# Exploring mutations in a minibinder against a Cro/Cl family regulator

The target is a bacterial Cro/Cl family transcriptional regulator.

Target sequence: MKNKSDFKEFIGKHYGTQTRMAKELGITAATINGWIKRNPRGILKYAPEIVKDKNVTASQIVWEVMHHERYLQE

Starting binder sequence: MENSDDFYELFLLAKAIAYGGLSEKKAEKIEKLIEKVDPKEAIIILEAIINDIEALMKEKNLSEYQKELLKKKLEFFKKVLKETKEKLEKEKQ

Modelled complex:
Amino acid sequence: MKNKSDFKEFIGKHYGTQTRMAKELGITAATINGWIKRNPRGILKYAPEIVKDKNVTASQIVWEVMHHERYLQE
Amino acid sequence: MENSDDFYELFLLAKAIAYGGLSEKKAEKIEKLIEKVDPKEAIIILEAIINDIEALMKEKNLSEYQKELLKKKLEFFKKVLKETKEKLEKEKQ
């Protein structure tokens, strides 16, 4: 496993696919791809919905954002 | 690491308070870090931590002592969130 963040794995674990996540949150897969490629902090405004429906905490979501953001800056 | 992102320092301290303990010293550190972080980013952290504390308060086996501690943490972060939102509104003026 190379130097990558767990952000895509987090999405896969809780939603299966980016398309399914987009459908559940009422947004586009392109929006999610933008989080993955450029601005992972975008997921944070959906944290209440994610926490309500999935077995995660809001702070775990911030953790995933934090690590992915640092990955993208390297 | 002092060459740090204040956003992450604020998050790590706020998380430590939420799942550990609140003290006057930690509260002062939060107030200082908030001043260094963009208000929009600070609001994101504060709302996430408030959400975590509210979820902890819904657990069924909390003692009265545990409930009181969580209530104090929640009151603290809600106060700081309100102040941060007011700061953001002034900057838009």
């Amino acid at each position: 496993m190379k130097n990558k963040s767990d952000f895509k794995e987090f999405i896969g674990k809780h939603y299966g696919t980016q398309t399914r996540m987009a459908k559940e949150l009422g947004i586009t897969a392109a929006t999610i791809n933008g989080w993955i490629k450029r601005n992972p902090r975008g997921i944070l405004k959906y944290a209440p919905e994610i926490v309500k429906d999935k077995n995660v905490t809001a702070s775990q979501i911030v953790w995933e954002v934090m690590h992915h953001e640092r990955y993208l800056q390297e | 690491m002092e060459n740090s992102d204040d956003f992450y320092e604020l998050f790590l301290l706020a998380k430590a308070i939420a799942y550990g303990g609140l003290s006057e010293k930690k509260a002062e550190k939060i107030e200082k870090l908030i001043e260094k972080v963009d208000p929009k980013e600070a609001i994101i952290i504060l709302e996430a931590i408030i959400n975590d504390i509210e979820a902890l308060m819904k657990e069924k086996n909390l003692s009265e002592y545990q409930k009181e501690l969580l209530k104090k943490k929640l009151e603290f972060f809600k106060k700081v969130l309100k102040e941060t939102k007011e700061k953001l509104e002034k900057e838009k003026q």

Every structure and outcome here is a computational prediction, and none comes from an assay.

## 1. Y8F

What happens when Y8, in the binder's first helix, loses its hydroxyl through Y8F?

Result: Predicted affinity is essentially unchanged. Neither design settles into a reliable position on the target, so there are no contacts to compare. The starting design remains the parent, the best design so far and the basis for the next mutant.

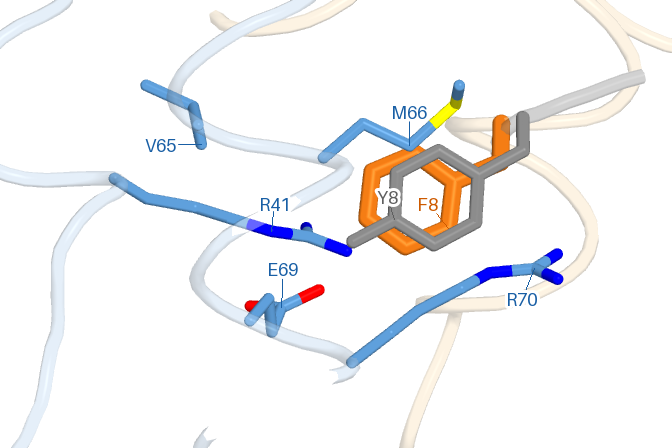
Y8F with target R41, M66 and R70, showing the old side chain in gray, the new one in orange and target residues in blue. Here and below, any dashes link polar atoms that lie close in one sampled model; only those that persist from model to model count as bonds in the text.

## 2. D5E

Does it matter if D5E lengthens an acidic side chain in the same helix?

Result: The mutant scores about level with the parent. The charge is preserved and the binding position stays uncertain, so the mutation is left behind.

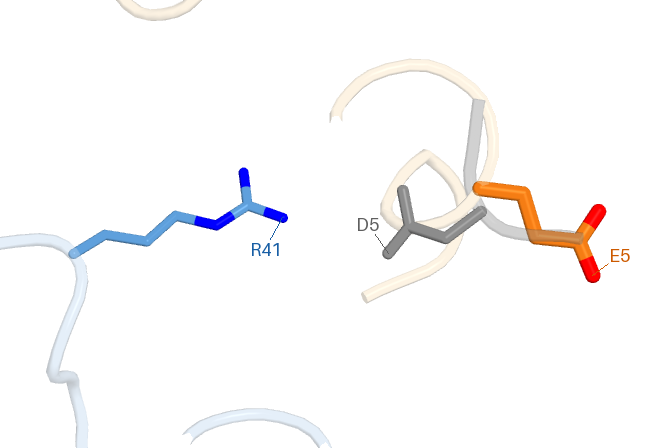
D5E with target R41.

## 3. S4W

How does the first helix respond when S4W replaces a small polar residue with a large aromatic one?

Result: Predicted affinity rises. The binder now has a defined pose, with W4 lying against target R70. Tryptophan's broad ring can cover much of an arginine side chain, which may supply an anchor that serine cannot. S4W is carried forward.

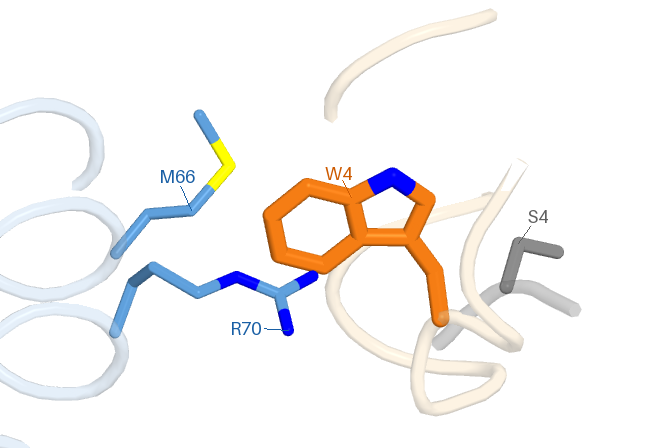
S4W with target M66 and R70.

## 4. N51M

What does N51M do by putting a flexible, nonpolar side chain in the binder's third helix?

Result: It is predicted to stabilize the complex. N51 has no consistent partner, whereas M51 rests on target P48 and A58, a nonpolar patch that should suit methionine.

The pose shifts too. Binder F7 moves from target R41 and L44 to M66, and binder D5 loses its salt bridge to R41. Binder I44 meets target V62, while binder D52 hydrogen-bonds to the backbone of target A58. The benefit may come partly from this rearrangement. The mutant becomes the parent.

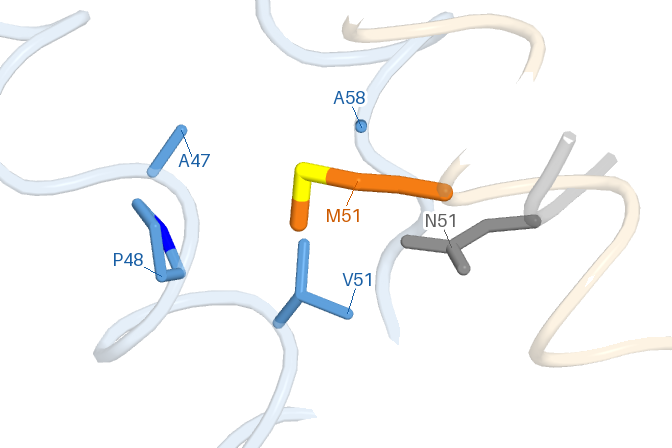
N51M with target P48 and A58.

## 5. F11L

What follows when F11L exchanges an aromatic ring in the first helix for a smaller aliphatic group?

Result: The mutant scores above the parent. F11 touches target S59, V62 and W63, while L11 keeps only W63. Leucine may fit more comfortably, though the contacts alone do not explain the gain. F11L is kept.

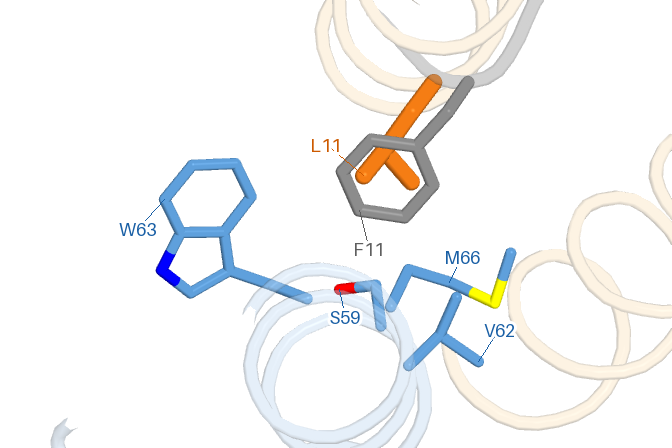
F11L with target S59, V62 and W63.

## 6. D52N

How does the third helix take D52N, which removes a charge while nearly preserving shape?

Result: Predicted affinity falls sharply. In the parent, D52 hydrogen-bonds to the backbone of target A58 and S59 and to the S59 side chain. With asparagine, the binder has no dependable pose. Exposed backbone NH groups at the start of a helix favor a negatively charged acceptor, and a neutral amide is probably a poor substitute. The parent keeps D52.

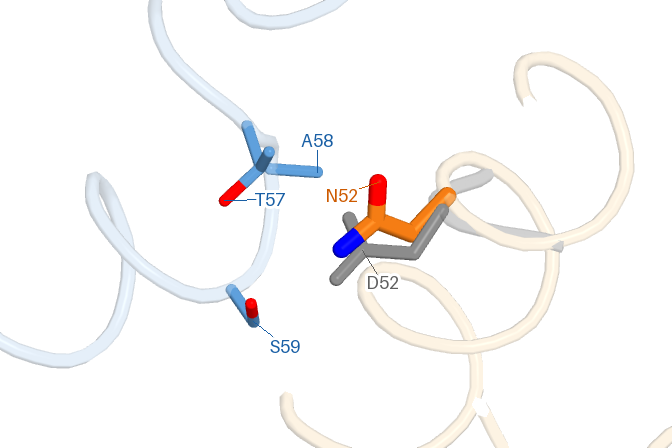
D52N with target T57, A58 and S59, the mutant overlaid on the parent's pose.

## 7. D52G

What if D52G removes that side chain altogether?

Result: The mutant scores far below the parent and is dropped. The hydrogen bonds to target A58 and S59 vanish, and the binder adopts a different pose in which G52 only grazes target W63 and M66. This suggests that aspartate helps set the binder's position, although glycine may also weaken the helix.

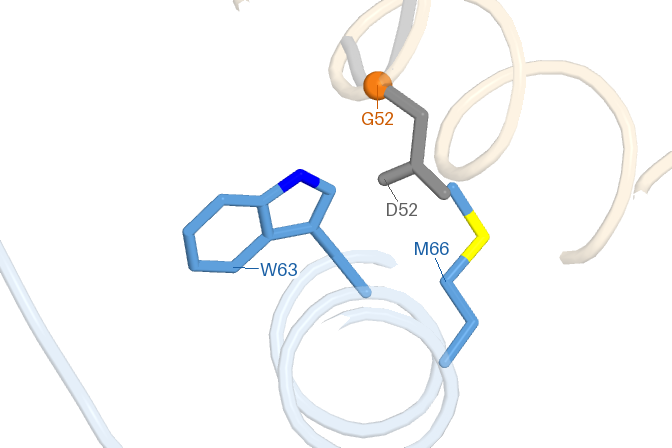
D52G with target W63 and M66, the parent overlaid on the mutant's pose.

## 8. A48Q

What is the effect of A48Q, which brings a longer, polar side chain to the third helix?

Result: It is predicted to destabilize the complex severely. Binder A48 sits against target A58 and V62, but the glutamine mutant cannot be placed with confidence. The space there probably holds little more than a methyl group, so alanine stays.

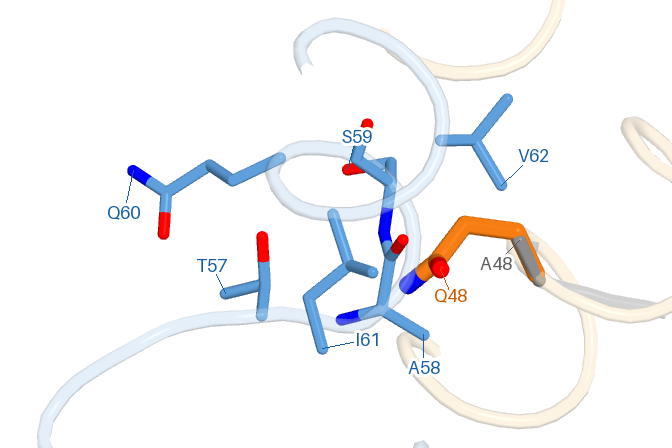
A48Q with target A58, S59 and V62, the mutant overlaid on the parent's pose.

## 9. W4E

How does an acid compare with an aromatic ring when W4E is made beside target R70?

Result: Predicted affinity falls. W4 lies against target M66 and R70. E4 forms a salt bridge with R70, and binder Y8 also reaches that arginine, but position 4 loses M66. An exposed charge pair seems to be worth less than the ring's packing, and W4 is retained.

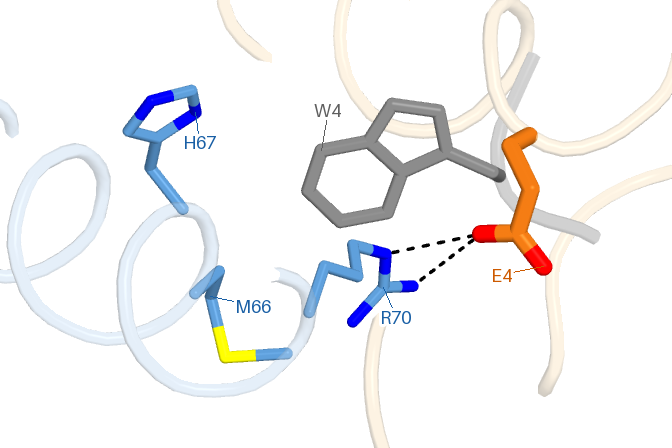
W4E with target M66 and R70.

## 10. I49Y

What comes of I49Y, which puts a bulky ring at a third-helix position on the edge of the interface?

Result: The mutant scores far below the parent and is set aside. I49 only brushes target S59, yet tyrosine leaves the pose unresolved. So slight a contact does not explain the loss. The ring might crowd the interface or disturb the binder's own packing.

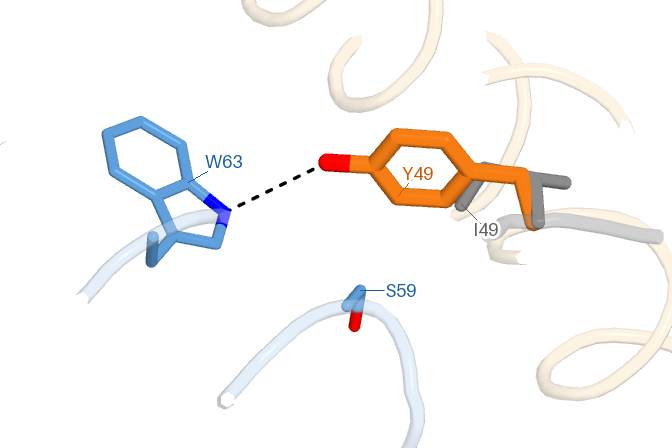
I49Y with target S59 and W63.

## 11. A48I

What happens if A48I enlarges position 48 while keeping it nonpolar?

Result: Predicted affinity drops steeply. Alanine's fit against target A58 and V62 gives way to an uncertain pose, as it does with glutamine. That points to size more than polarity as the obstacle. The parent is unchanged.

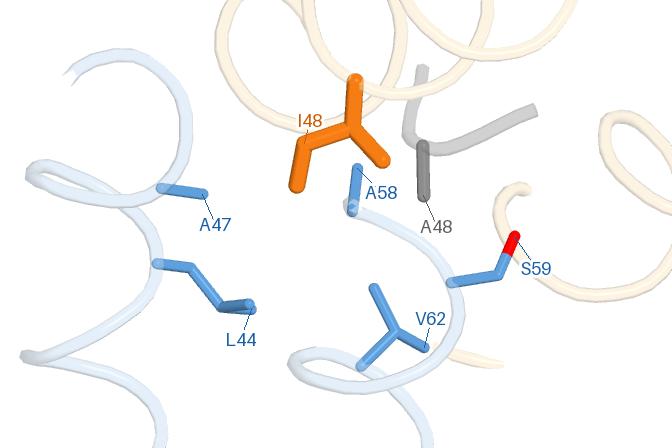
A48I with target A58 and V62.

## 12. M51F

How does the patch around target P48 receive the rigid ring introduced by M51F?

Result: The mutation is predicted to destabilize the complex greatly. Binder M51 touches target A47, P48 and A58, and F51 trades A47 for target V51. Binder D52 also gains packing against target T57 and A58. These contacts give no obvious reason for the loss, but a ring may adapt to the surface less well than methionine, which stays.

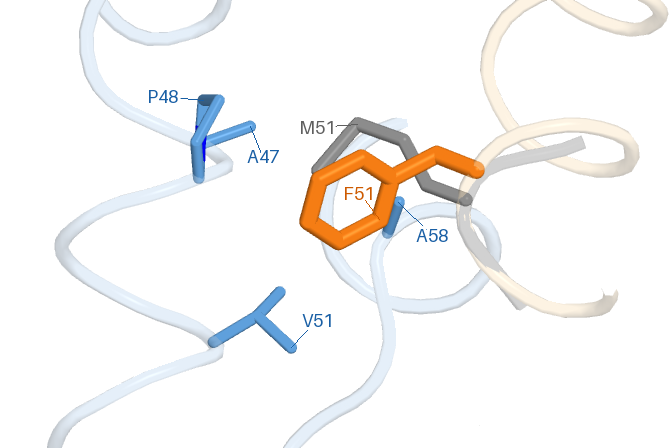
M51F with target A47, P48, V51 and A58.

## 13. L11R

What does L11R do by placing a positive charge next to target W63?

Result: Predicted affinity falls a long way. R11 still contacts W63, but other binder residues rearrange. K15 leaves target S59, M51 leaves target A47, I44 moves from target R41 to M66, and I45 meets target S59 and V62. A long, charged side chain may fit poorly where compact leucine sits, unsettling its neighbors. L11 is retained.

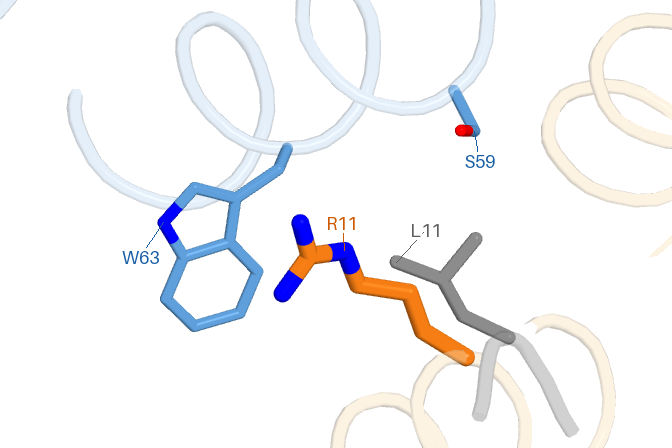
L11R with target S59 and W63.

## 14. Y8F

What does Y8F do in a parent that now carries S4W/F11L/N51M?

Result: Predicted affinity rises sharply. Y8 touches only target W63, whereas F8 nestles against W63, M66 and H67. Binder W4 gains packing and a hydrogen bond with target Q73, and binder D5 forms a salt bridge with target R70. Binder E41 is no longer close to the like charge of target E69. In exchange, binder I44 and M51 lose target R41 and A47, respectively.

Without a hydroxyl to bury, the ring can probably sit more snugly. The same mutation makes no clear difference in the starting design, plausibly because that design has no settled interface to refine. Y8F is carried forward.

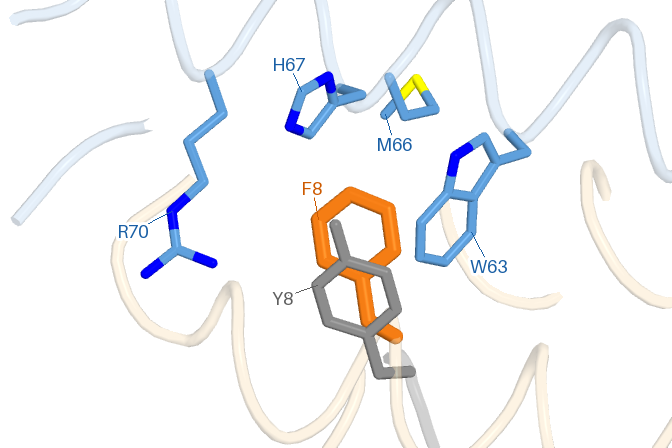
Y8F with target W63, M66, H67 and R70.

## 15. M51W

What happens when M51W puts a still larger ring in the third helix?

Result: The mutant scores far below the parent. W51 keeps methionine's contacts with target P48 and A58 and adds target V51. However, binder W4 loses its packing on target Q73, and binder D52 its packing on target S59. Together with M51F, this suggests that aromatic bulk here disturbs how the binder sits. M51 stays.

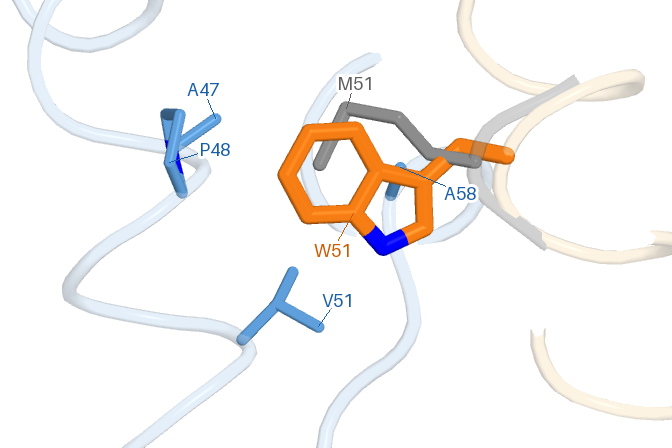
M51W with target P48, V51 and A58.

## 16. W4E

How does W4E fare with F8 in place?

Result: It is predicted to destabilize the complex. W4 spans target M66, E69, R70 and Q73 and hydrogen-bonds to Q73, while E4 merely rests against R70. The salt bridge from binder D5 to R70 disappears, as does the contact between binder F8 and target H67. Binder E41 again approaches the like-charged target E69. Tryptophan appears to support the surrounding contacts, and the parent keeps it.

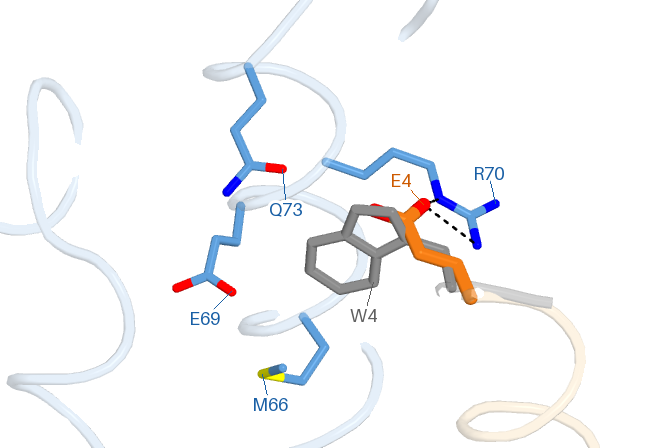
W4E with target M66, E69, R70 and Q73.

## 17. D52E

What follows when D52E keeps the negative charge but extends it by a methylene group?

Result: Predicted affinity falls steeply. D52 hydrogen-bonds to target A58 and S59, whereas the glutamate mutant has no reliable pose. Taken with D52N and D52G, this implies that the site needs a carboxylate at aspartate's particular reach. The mutation is discarded.

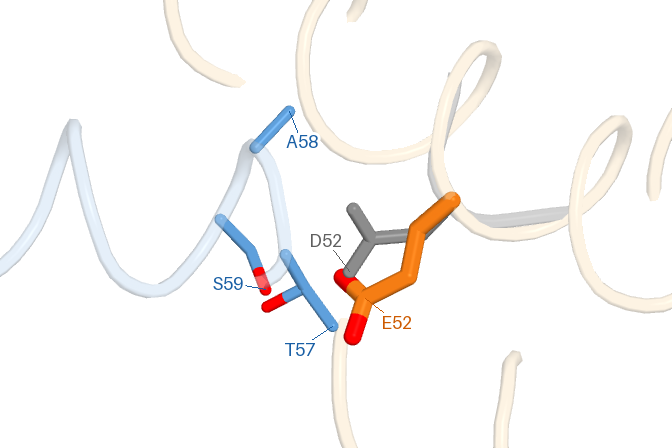
D52E with target T57, A58 and S59, the mutant overlaid on the parent's pose.

## 18. A48V

How does position 48 respond to the modest enlargement of A48V?

Result: The mutant scores far below the parent. Binder A48 lies against target A58, and with valine the pose becomes uncertain. Every larger residue tried here has this effect, consistent with a very close approach between the proteins. Alanine remains.

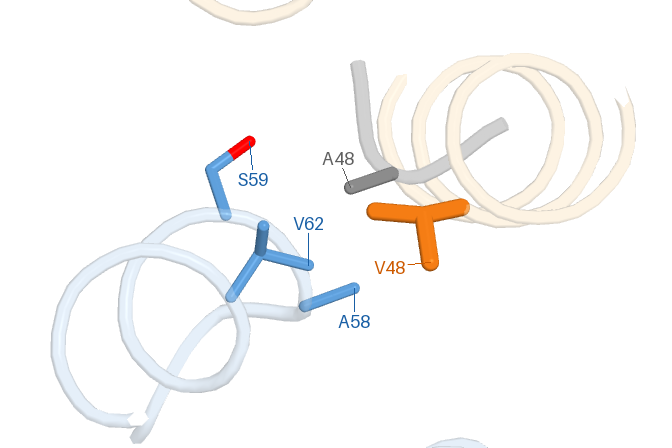
A48V with target A58, S59 and V62.

## 19. F8V

What if F8V replaces the ring at position 8 with a short, branched side chain?

Result: Predicted affinity falls. F8 contacts target W63, M66 and H67, but V8 hardly reaches W63. Binder W4 shifts toward W63 and H67 and gives up target E69 and Q73, perhaps moving into the vacated space. Valine seems too small for this site, so F8 stays.

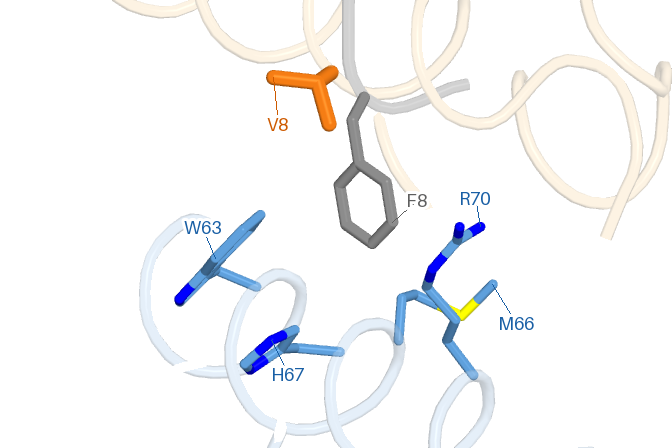
F8V with target W63, M66 and H67.

## What this target wants from a binder

The best design carries S4W/Y8F/F11L/N51M. It scores far above the starting design and has a confidently predicted interface.

Final binder sequence: MENWDDFFELLLLAKAIAYGGLSEKKAEKIEKLIEKVDPKEAIIILEAIIMDIEALMKEKNLSEYQKELLKKKLEFFKKVLKETKEKLEKEKQ

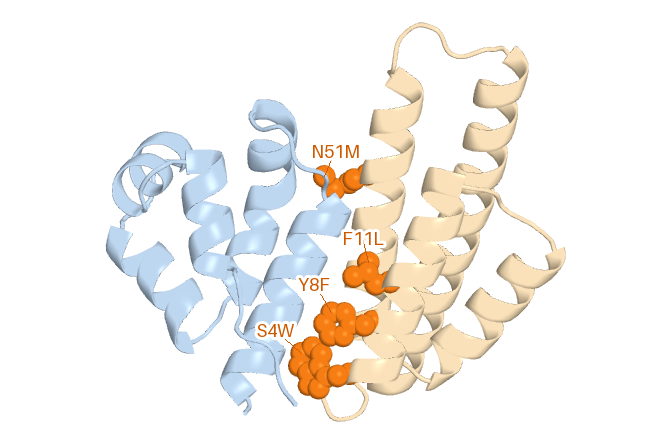
The final complex, with the target in pale blue, the binder in pale orange and side chains that differ from the start as orange spheres.

On the binder's first helix, the predictions favor a broad nonpolar face: tryptophan at position 4 against target R70 and Q73, phenylalanine at 8 against target W63, M66 and H67, and leucine at 11 against W63. Binder F7 and L12 extend this packing, and binder D5 pairs with target R70.

On the third helix, they favor precise fit: alanine at position 48 against target A58, flexible methionine at 51 on target P48 and A58, and aspartate at 52 hydrogen-bonding to target A58 and S59. Binder I44 adds packing on target L44 and V62, and binder E41 pairs with target R41.

The predictions argue against glutamate at binder position 4, tyrosine or valine at 8, phenylalanine and especially arginine at 11, larger residues at 48, tyrosine at 49, aromatic rings at 51, and even close relatives of aspartate at 52.